# PqqD minibinder: substitutions along the interface

The binder covers a largely greasy face of its target: a sheet of β-strands, bordered by helix residues that include a positively charged arginine. The target is the coenzyme PQQ synthesis protein D (PqqD) from *Sphingomonas*, which takes part in making the redox cofactor PQQ. The binder is a 63-residue minibinder with three helices and one strand.

Every structure and outcome here is a prediction model's view of the interface; none is a laboratory measurement.

Target sequence: MSAIEIDDTMTVSRHHEMIAADIGDEAVILNVQNGYFFQLNRTAALIWGALETPVSVGTLCTMIADAHSVDPDTCRQDVIAFIADMHDREIVTIA
Starting binder sequence: MSEEVKLELLELHEEYGDELLRYAREFIRRELKRNGLSDGEAIVEVNNAEEFIKFFKEERAKQ

Modelled complex:
């Protein structure tokens, strides 16, 4: 359960110790430190793919909103909850 | 997870690349089905690296 407060200016990055591949429009990730395997659905894989370089929370919200043809404020809370979930699973880091 | 398992996963990834991860996807699906769980969530998580290595080697031996 995440206690981190996330705002639009924070930068999201991939965790360093992940092996990953895109498979169709999904992604599969393996954390070699702890042996956890993750399957990411299409939306999660879009976020993961954008993180090839560090990306701000605000930019991720805009990207996801554009992908779903909605206003960023409409999906912001859901995107932030998703980023917090990825952080809790050690898939990403937030600064 | 033991250091031996970690090293073996790294070696398998070095040798097989993305193919290892395609088998990891199938392993996740089988583990969920075996435990009666759905895979409809945005992020599906499984932790059983030793069994995955056995699965990978067994499935490749069938080829």
């Amino acid at each position: 359960m995440s206690a981190i407060e996330i705002d639009d200016t924070m930068t999201v990055s991939r965790h360093h110790e992940m092996i990953a591949a895109d498979i169709g429009d999904e992604a599969v990730i393996l954390n070699v430190q702890n042996g956890y395997f993750f399957q990411l659905n299409r939306t999660a894989a879009l976020i993961w793919g954008a993180l090839e370089t560090p990306v701000s929370v605000g930019t991720l919200c805009t990207m996801i909103a554009d992908a779903h043809s909605v206003d960023p404020d409409t999906c912001r809370q859901d995107v932030i909850a998703f980023i917090a979930d990825m952080h809790d699973r050690e898939i990403v880091t937030i600064a | 997870m033991s250091e031996e398992v970690k090293l073996e996963l790294l070696e398998l990834h070095e040798e097989y690349g993305d193919e290892l991860l395609r088998y990891a996807r199938e392993f996740i699906r089988r583990e969920l089905k075996r435990n009666g769980l759905s895979d409809g969530e945005a992020i599906v998580e499984v932790n059983n690296a030793e069994e995955f290595i056995k699965f990978f080697k067994e499935e490749r031996a069938k080829q």

In the starting model, the binder's first two helices lie over target residues Ile19, Ala21, Ile23, Val28, Leu30 and Val32. Binder strand residues 43 to 46 run beside target residues 36 to 39, joined by backbone hydrogen bonds. Binder Phe52, on the third helix, rests against target Phe37. Charged pairs sit around this core: binder Arg25 with target Glu26, and binder Glu45 with target Arg89.

Each design below is compared with the parent sequence, meaning the best design so far.

## Lys6 to Asn

The Lys6 to Asn variant binds the target much worse, probably. The parent sequence stays as it is. Lys6, on the binder's first helix, lies against target Val32 and hydrogen-bonds to target Gln33. The model cannot settle where Asn6 goes. Asparagine is much shorter than lysine, so it may not reach the same neighbors.

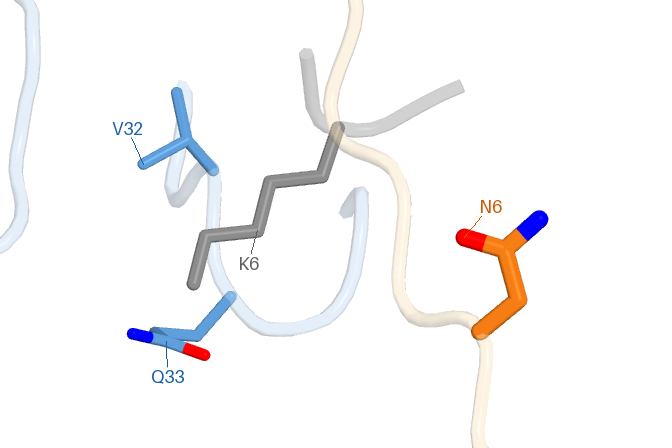
Lys6 to Asn, with the old side chain in gray, the new one in orange and target residues Val32 and Gln33 in blue; the variant is laid onto the earlier design's pose. These views use one predicted model apiece and draw its polar contacts as dashes; the description keeps to bonds found in a majority of the models.

## Ala42 to Ser with Asn47 to Gln

The predicted effect of Ala42 to Ser plus Asn47 to Gln on binding is neutral, and neither substitution is kept. Both positions are in binder loops flanking the strand. Ser42 keeps the backbone hydrogen bond with target Asn41 and the contact with Phe82, and adds a side-chain hydrogen bond to Asn41. Gln47 still touches target Tyr36 and now hydrogen-bonds to it and to the backbone of Asn34. The extra polar contacts bring no predicted gain, perhaps because water satisfies such groups equally well.

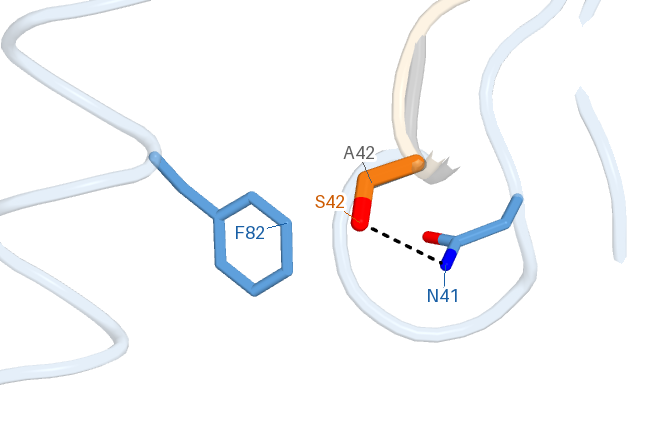
Ala42 to Ser beside target residues Asn41 and Phe82.

## Ala42 to Pro with Val44 to Ile

Annotation // Ala42 to Pro, Val44 to Ile // probably a better binder. Both substitutions enter the parent sequence. Pro42 retains the backbone hydrogen bond with target Asn41 and the contact with Phe82. On the strand, residue 44 keeps its backbone hydrogen bond with target Gln39, and the larger isoleucine also touches Gln39 with its side chain. That added contact may help, but the pair is tested together, so neither substitution can claim the gain.

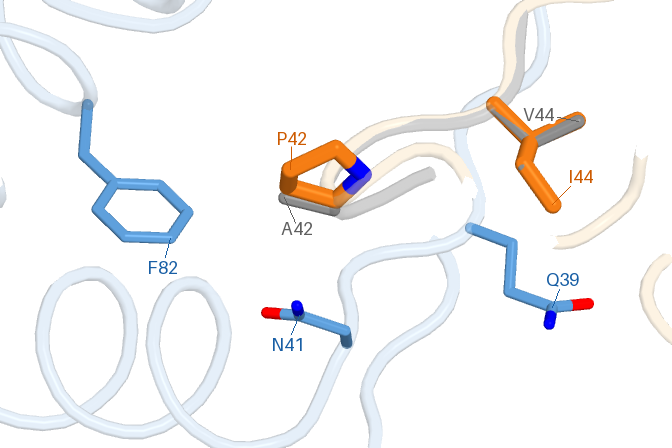
Ala42 to Pro and Val44 to Ile, near target residues Gln39, Asn41 and Phe82.

## Leu9 to Lys with Asp18 to Tyr

With Leu9 to Lys and Asp18 to Tyr, the predicted affinity of the binder for the target falls sharply. The parent sequence is unchanged. Leu9, on the first helix, rests on target Leu30, and Asp18, on the second, touches target Ala21. Neither replacement settles into a reliable position. A charged lysine facing a leucine is a plausible part of the problem, though the effect of Tyr18 cannot be separated from it.

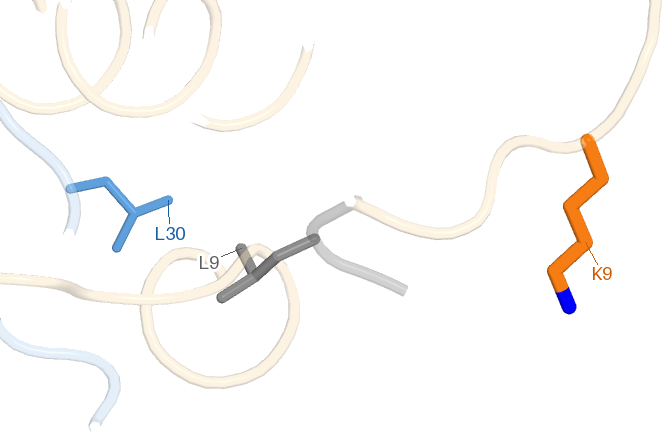
Leu9 to Lys near target residue Leu30, with the variant laid onto the earlier design's pose.

## Arg22 to Glu with Pro42 to Val

Against the target, the Arg22 to Glu, Pro42 to Val variant is predicted to perform worse than the parent sequence, which therefore stays. Glu22, on the second helix, still touches target Ile23, as arginine does. Val42 keeps the backbone hydrogen bond with target Asn41 and the Phe82 contact, and even adds side-chain contact with Asn41. These contacts do not explain the loss, and the two substitutions are not separated.

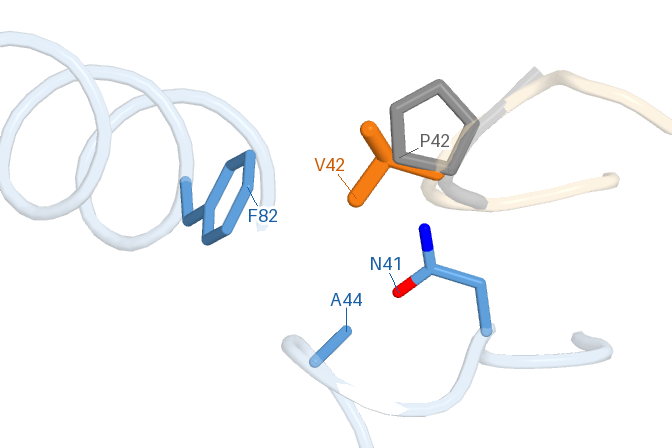
Pro42 to Val, with target residues Asn41, Ala44 and Phe82.

## Ile43 to Gln with Glu45 to Phe

The Ile43 to Gln, Glu45 to Phe variant binds the target much worse, probably, and is not carried forward. In the parent sequence, strand residue Ile43 touches target Phe38, Leu40 and Arg89. Glu45 lies against Tyr36 and Phe38 and forms a salt bridge with Arg89. Neither new side chain is placed with confidence. The pair puts a polar group among greasy neighbors and removes the charge that faces Arg89; either could contribute.

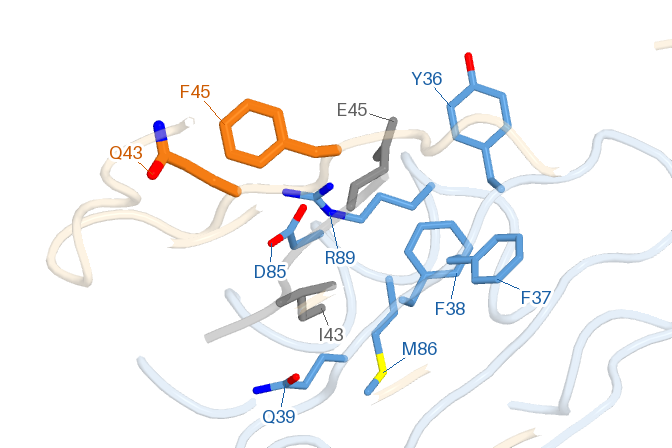
Ile43 to Gln and Glu45 to Phe, laid onto the earlier design's pose, with target residues Tyr36, Phe37, Phe38, Gln39, Asp85, Met86 and Arg89.

## Phe52 to His

The predicted effect of Phe52 to His on binding is negative, so Phe52 remains. This third-helix residue touches target Phe37 before and after the substitution, and binder Val46 gains contact with Phe37 as well. Histidine is aromatic too, but more polar, which probably suits a phenylalanine neighbor less well.

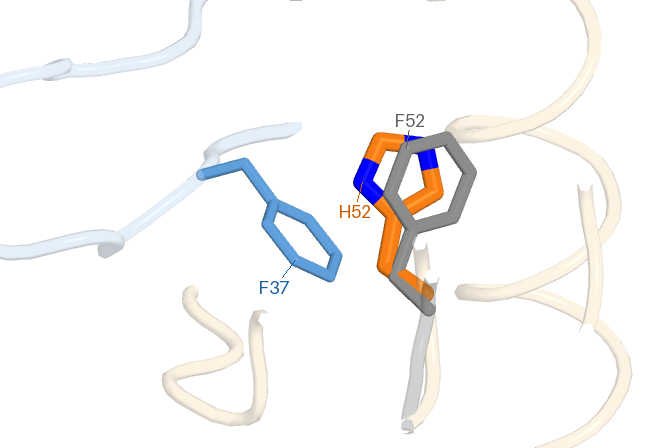
Phe52 to His against target residue Phe37.

## Lys6 to Glu with Val46 to Leu

Annotation // Lys6 to Glu, Val46 to Leu // probably a neutral change. The parent sequence stays. Lys6 here makes only marginal contact with target Val32 and Gln33. Glu6 touches both more fully, but its negative charge comes close to that of target Glu17. Leu46 keeps the strand's backbone hydrogen bond with target Phe37. The fuller contact and the charge repulsion may offset each other.

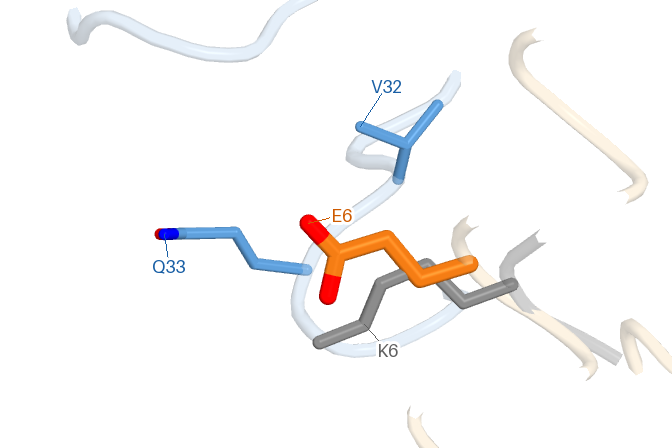
Lys6 to Glu near target residues Val32 and Gln33.

## Asn47 to Leu with Ala49 to Phe

With Asn47 to Leu and Ala49 to Phe, the predicted affinity of the binder for the target falls sharply, and neither substitution is kept. Asn47 touches target Tyr36 and hydrogen-bonds to it; Leu47 touches Tyr36 and Gly35 but cannot make that bond. Ala49, at the start of the third helix, is only marginally in contact, whereas Phe49 presses on Gly35 and Phe37. Binder Met1 also loses target Asn34. The bulk of Phe49 may disturb the fit, though the two substitutions are not separated.

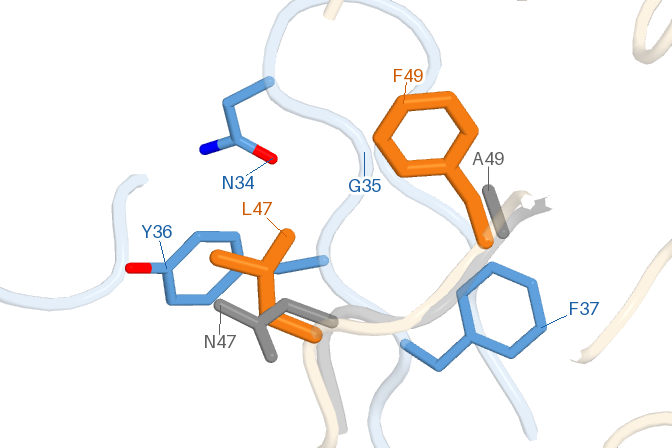
Asn47 to Leu and Ala49 to Phe around target residues Asn34, Gly35, Tyr36 and Phe37.

## Glu45 to Gln

Against the target, the Glu45 to Gln variant is predicted to perform on par with the parent sequence, and Glu45 stays for now. The salt bridge with target Arg89 becomes a hydrogen bond, contact with Phe38 remains and contact with Tyr36 is lost. Glutamine has nearly the size of glutamate and is still polar, which probably lets it stand in opposite Arg89.

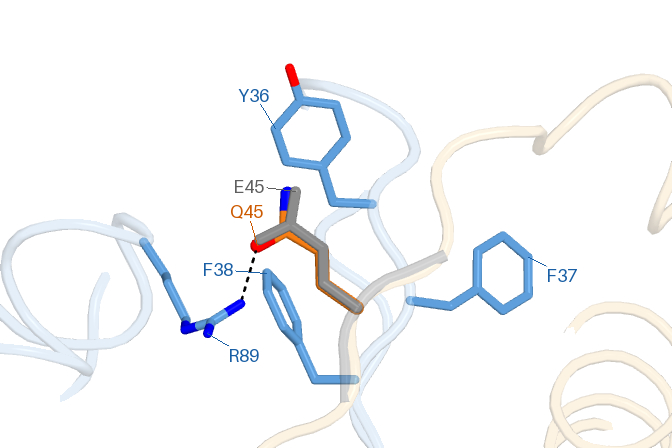
Glu45 to Gln, with target residues Tyr36, Phe37, Phe38 and Arg89.

## Glu45 to Gln with Ala49 to Pro

The Glu45 to Gln, Ala49 to Pro variant binds the target better, probably, and both substitutions join the parent sequence. Gln45 hydrogen-bonds to target Arg89 and touches Tyr36 and Phe38. Pro49 gains firmer contact with Gly35. Nearby, Val46 now touches Phe37, and the Asn47 side chain hydrogen-bonds to the backbone of Asn34 and Gly35. Since Glu45 to Gln alone is neutral in the same parent sequence, the predicted gain probably depends on Pro49.

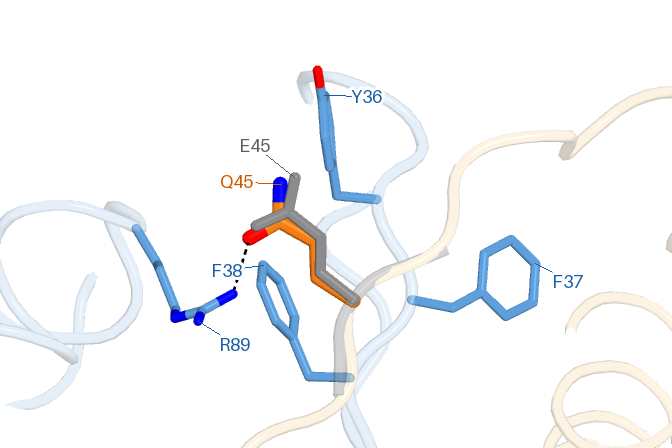
Glu45 to Gln in the design that also carries Pro49, with target residues Tyr36, Phe37, Phe38 and Arg89.

## Ile44 to Val with Pro49 to Leu

The predicted effect of Ile44 to Val plus Pro49 to Leu on binding is negative, so Ile44 and Pro49 stay. Val44 keeps the backbone hydrogen bond with target Gln39 but, being smaller, loses side-chain contact with it. Leu49 touches Phe37 as well as Gly35. Binder Leu9 and Leu21 gain greasy contacts, while Val46 loses Phe37 and Asn47 loses its bonds to the target backbone. The share of each substitution is unknown.

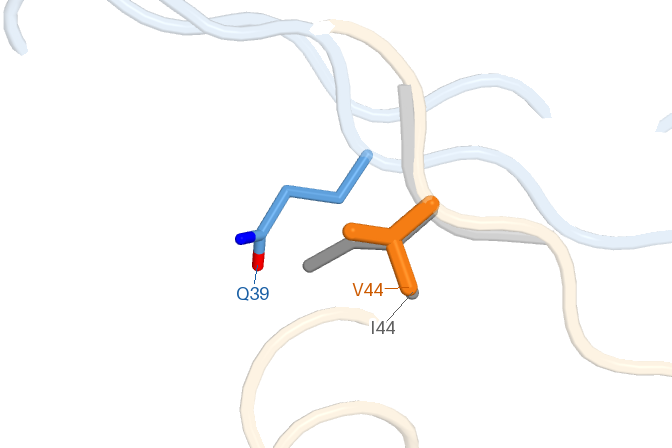
Ile44 to Val beside target residue Gln39.

## Ile43 to Val with Gln45 to Phe

Annotation // Ile43 to Val, Gln45 to Phe // probably a much worse binder. The parent sequence is retained. Val43 exchanges target Ala44 and Arg89 for Phe38, Leu40 and Phe82. Phe45 touches Tyr36, Phe38 and Arg89, but the hydrogen bond to Arg89 is gone. Losing a polar partner for that charged residue is a likely cost, although the shift at position 43 may matter too.

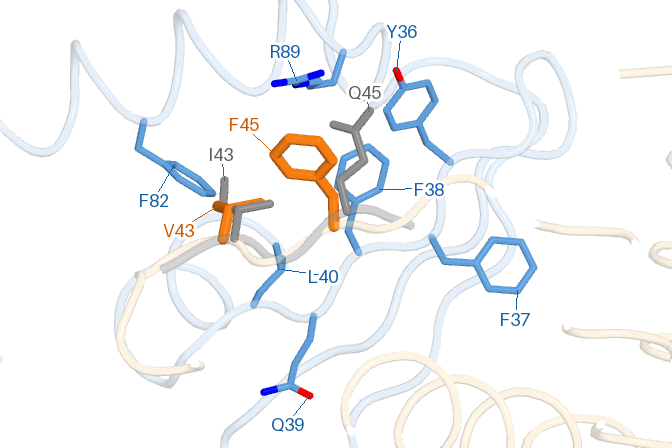
Ile43 to Val and Gln45 to Phe, with target residues Tyr36, Phe37, Phe38, Gln39, Leu40, Phe82 and Arg89.

## Asn48 to Gly

With Asn48 to Gly, the predicted affinity of the binder for the target rises, and Gly48 enters the parent sequence. This loop residue is only marginally in contact with target Gly35 and Phe37, before and after. The neighboring Asn47 even loses its hydrogen bonds to the backbone of Asn34 and Gly35. The contacts do not explain the improvement.

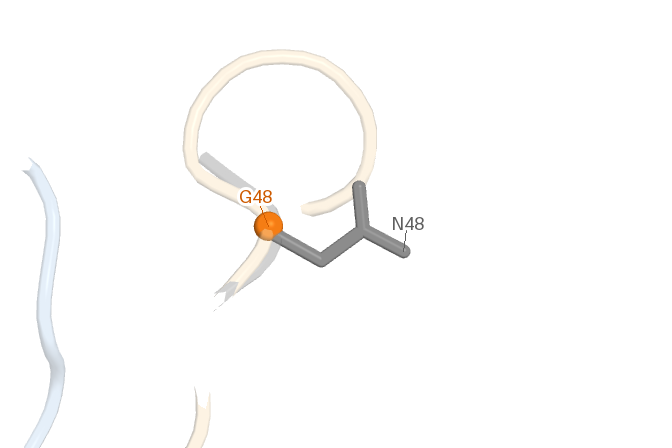
Asn48 to Gly in the binder loop, where no target residue is close enough to be drawn.

## Pro42 to Gln

Against the target, the Pro42 to Gln variant is predicted to perform worse than the parent sequence, so Pro42 stays. Gln42 keeps the backbone hydrogen bond with target Asn41 and the contact with Phe82, and its side chain also touches Asn41. As with Val42, more contact comes with a poorer prediction, and the contacts do not say why.

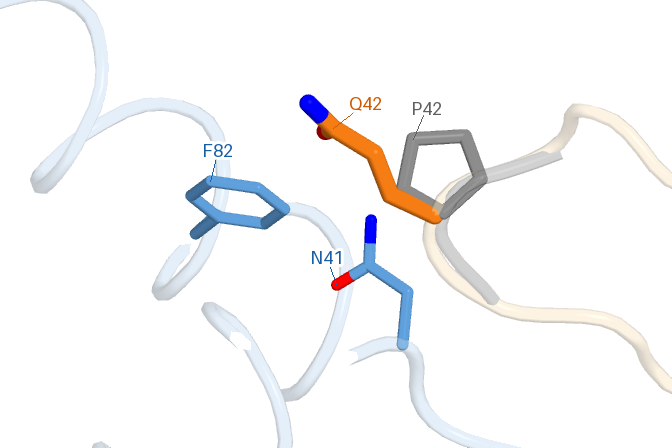
Pro42 to Gln near target residues Asn41 and Phe82.

## Leu10 to Arg with Phe52 to Trp

The Leu10 to Arg, Phe52 to Trp variant binds the target much worse, probably, and the parent sequence holds. Leu10, on the first helix, rests on target Val32, and Phe52 on Phe37. Neither replacement finds a dependable position. Arginine brings charge to a greasy contact, and tryptophan is bulkier than phenylalanine; the design does not separate the two.

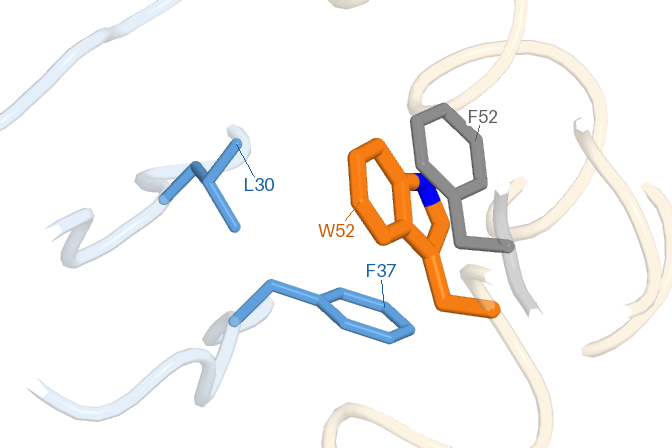
Phe52 to Trp, with target residues Leu30 and Phe37.

## Val46 to Ala with Phe52 to His

The predicted effect of Val46 to Ala plus Phe52 to His on binding is strongly negative, and neither is kept. In the parent sequence both residues touch target Phe37, and Val46 also pairs with it through a backbone hydrogen bond. Neither new side chain is confidently placed. The smaller alanine and the more polar histidine probably both weaken the greasy contact with Phe37, in proportions the design cannot show.

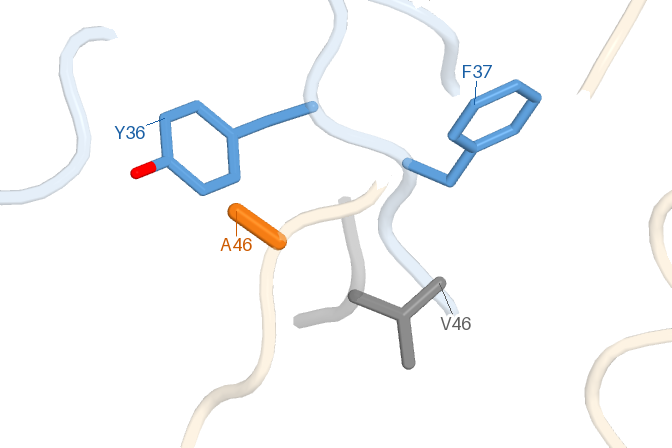
Val46 to Ala, laid onto the earlier design's pose, with target residues Tyr36 and Phe37.

## The best design

The best design carries Pro42, Ile44, Gln45, Gly48 and Pro49, and is predicted to bind far better than the starting sequence.

Final binder sequence: MSEEVKLELLELHEEYGDELLRYAREFIRRELKRNGLSDGEPIIQVNGPEEFIKFFKEERAKQ

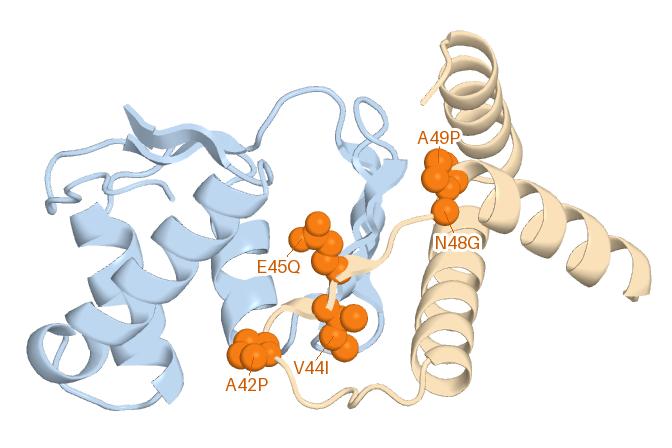
The whole final complex, with the target in pale blue, the binder in pale orange and the side chains that differ from the start as orange spheres.

## What this target wants from a binder

The predictions favor a greasy core with polar residues at selected edges. Binder positions 9 and 10 look best as leucine, facing target Leu30 and Val32, although the charged replacements are tested only alongside other substitutions. Position 52 favors phenylalanine against target Phe37: histidine alone is worse, and tryptophan fails in a pair.

On the strand, isoleucine at 43 and 44 fits every result, but neither position is tested alone. Position 45 needs a polar partner for target Arg89. Glutamate and glutamine serve about equally, while phenylalanine appears only in much poorer designs, always with a change at 43. At 46, leucine looks tolerable and alanine doubtful.

Around the strand, proline at 42 is favored over valine and glutamine, and proline at 49 over the bulkier leucine and phenylalanine, with partners clouding some of these comparisons. Glycine at 48 is favored on its own. At position 6, lysine or glutamate seems acceptable and asparagine does not.

The predictions advise against charge on the greasy helix face, bulk at position 49, and choosing substitutions simply because they add contacts.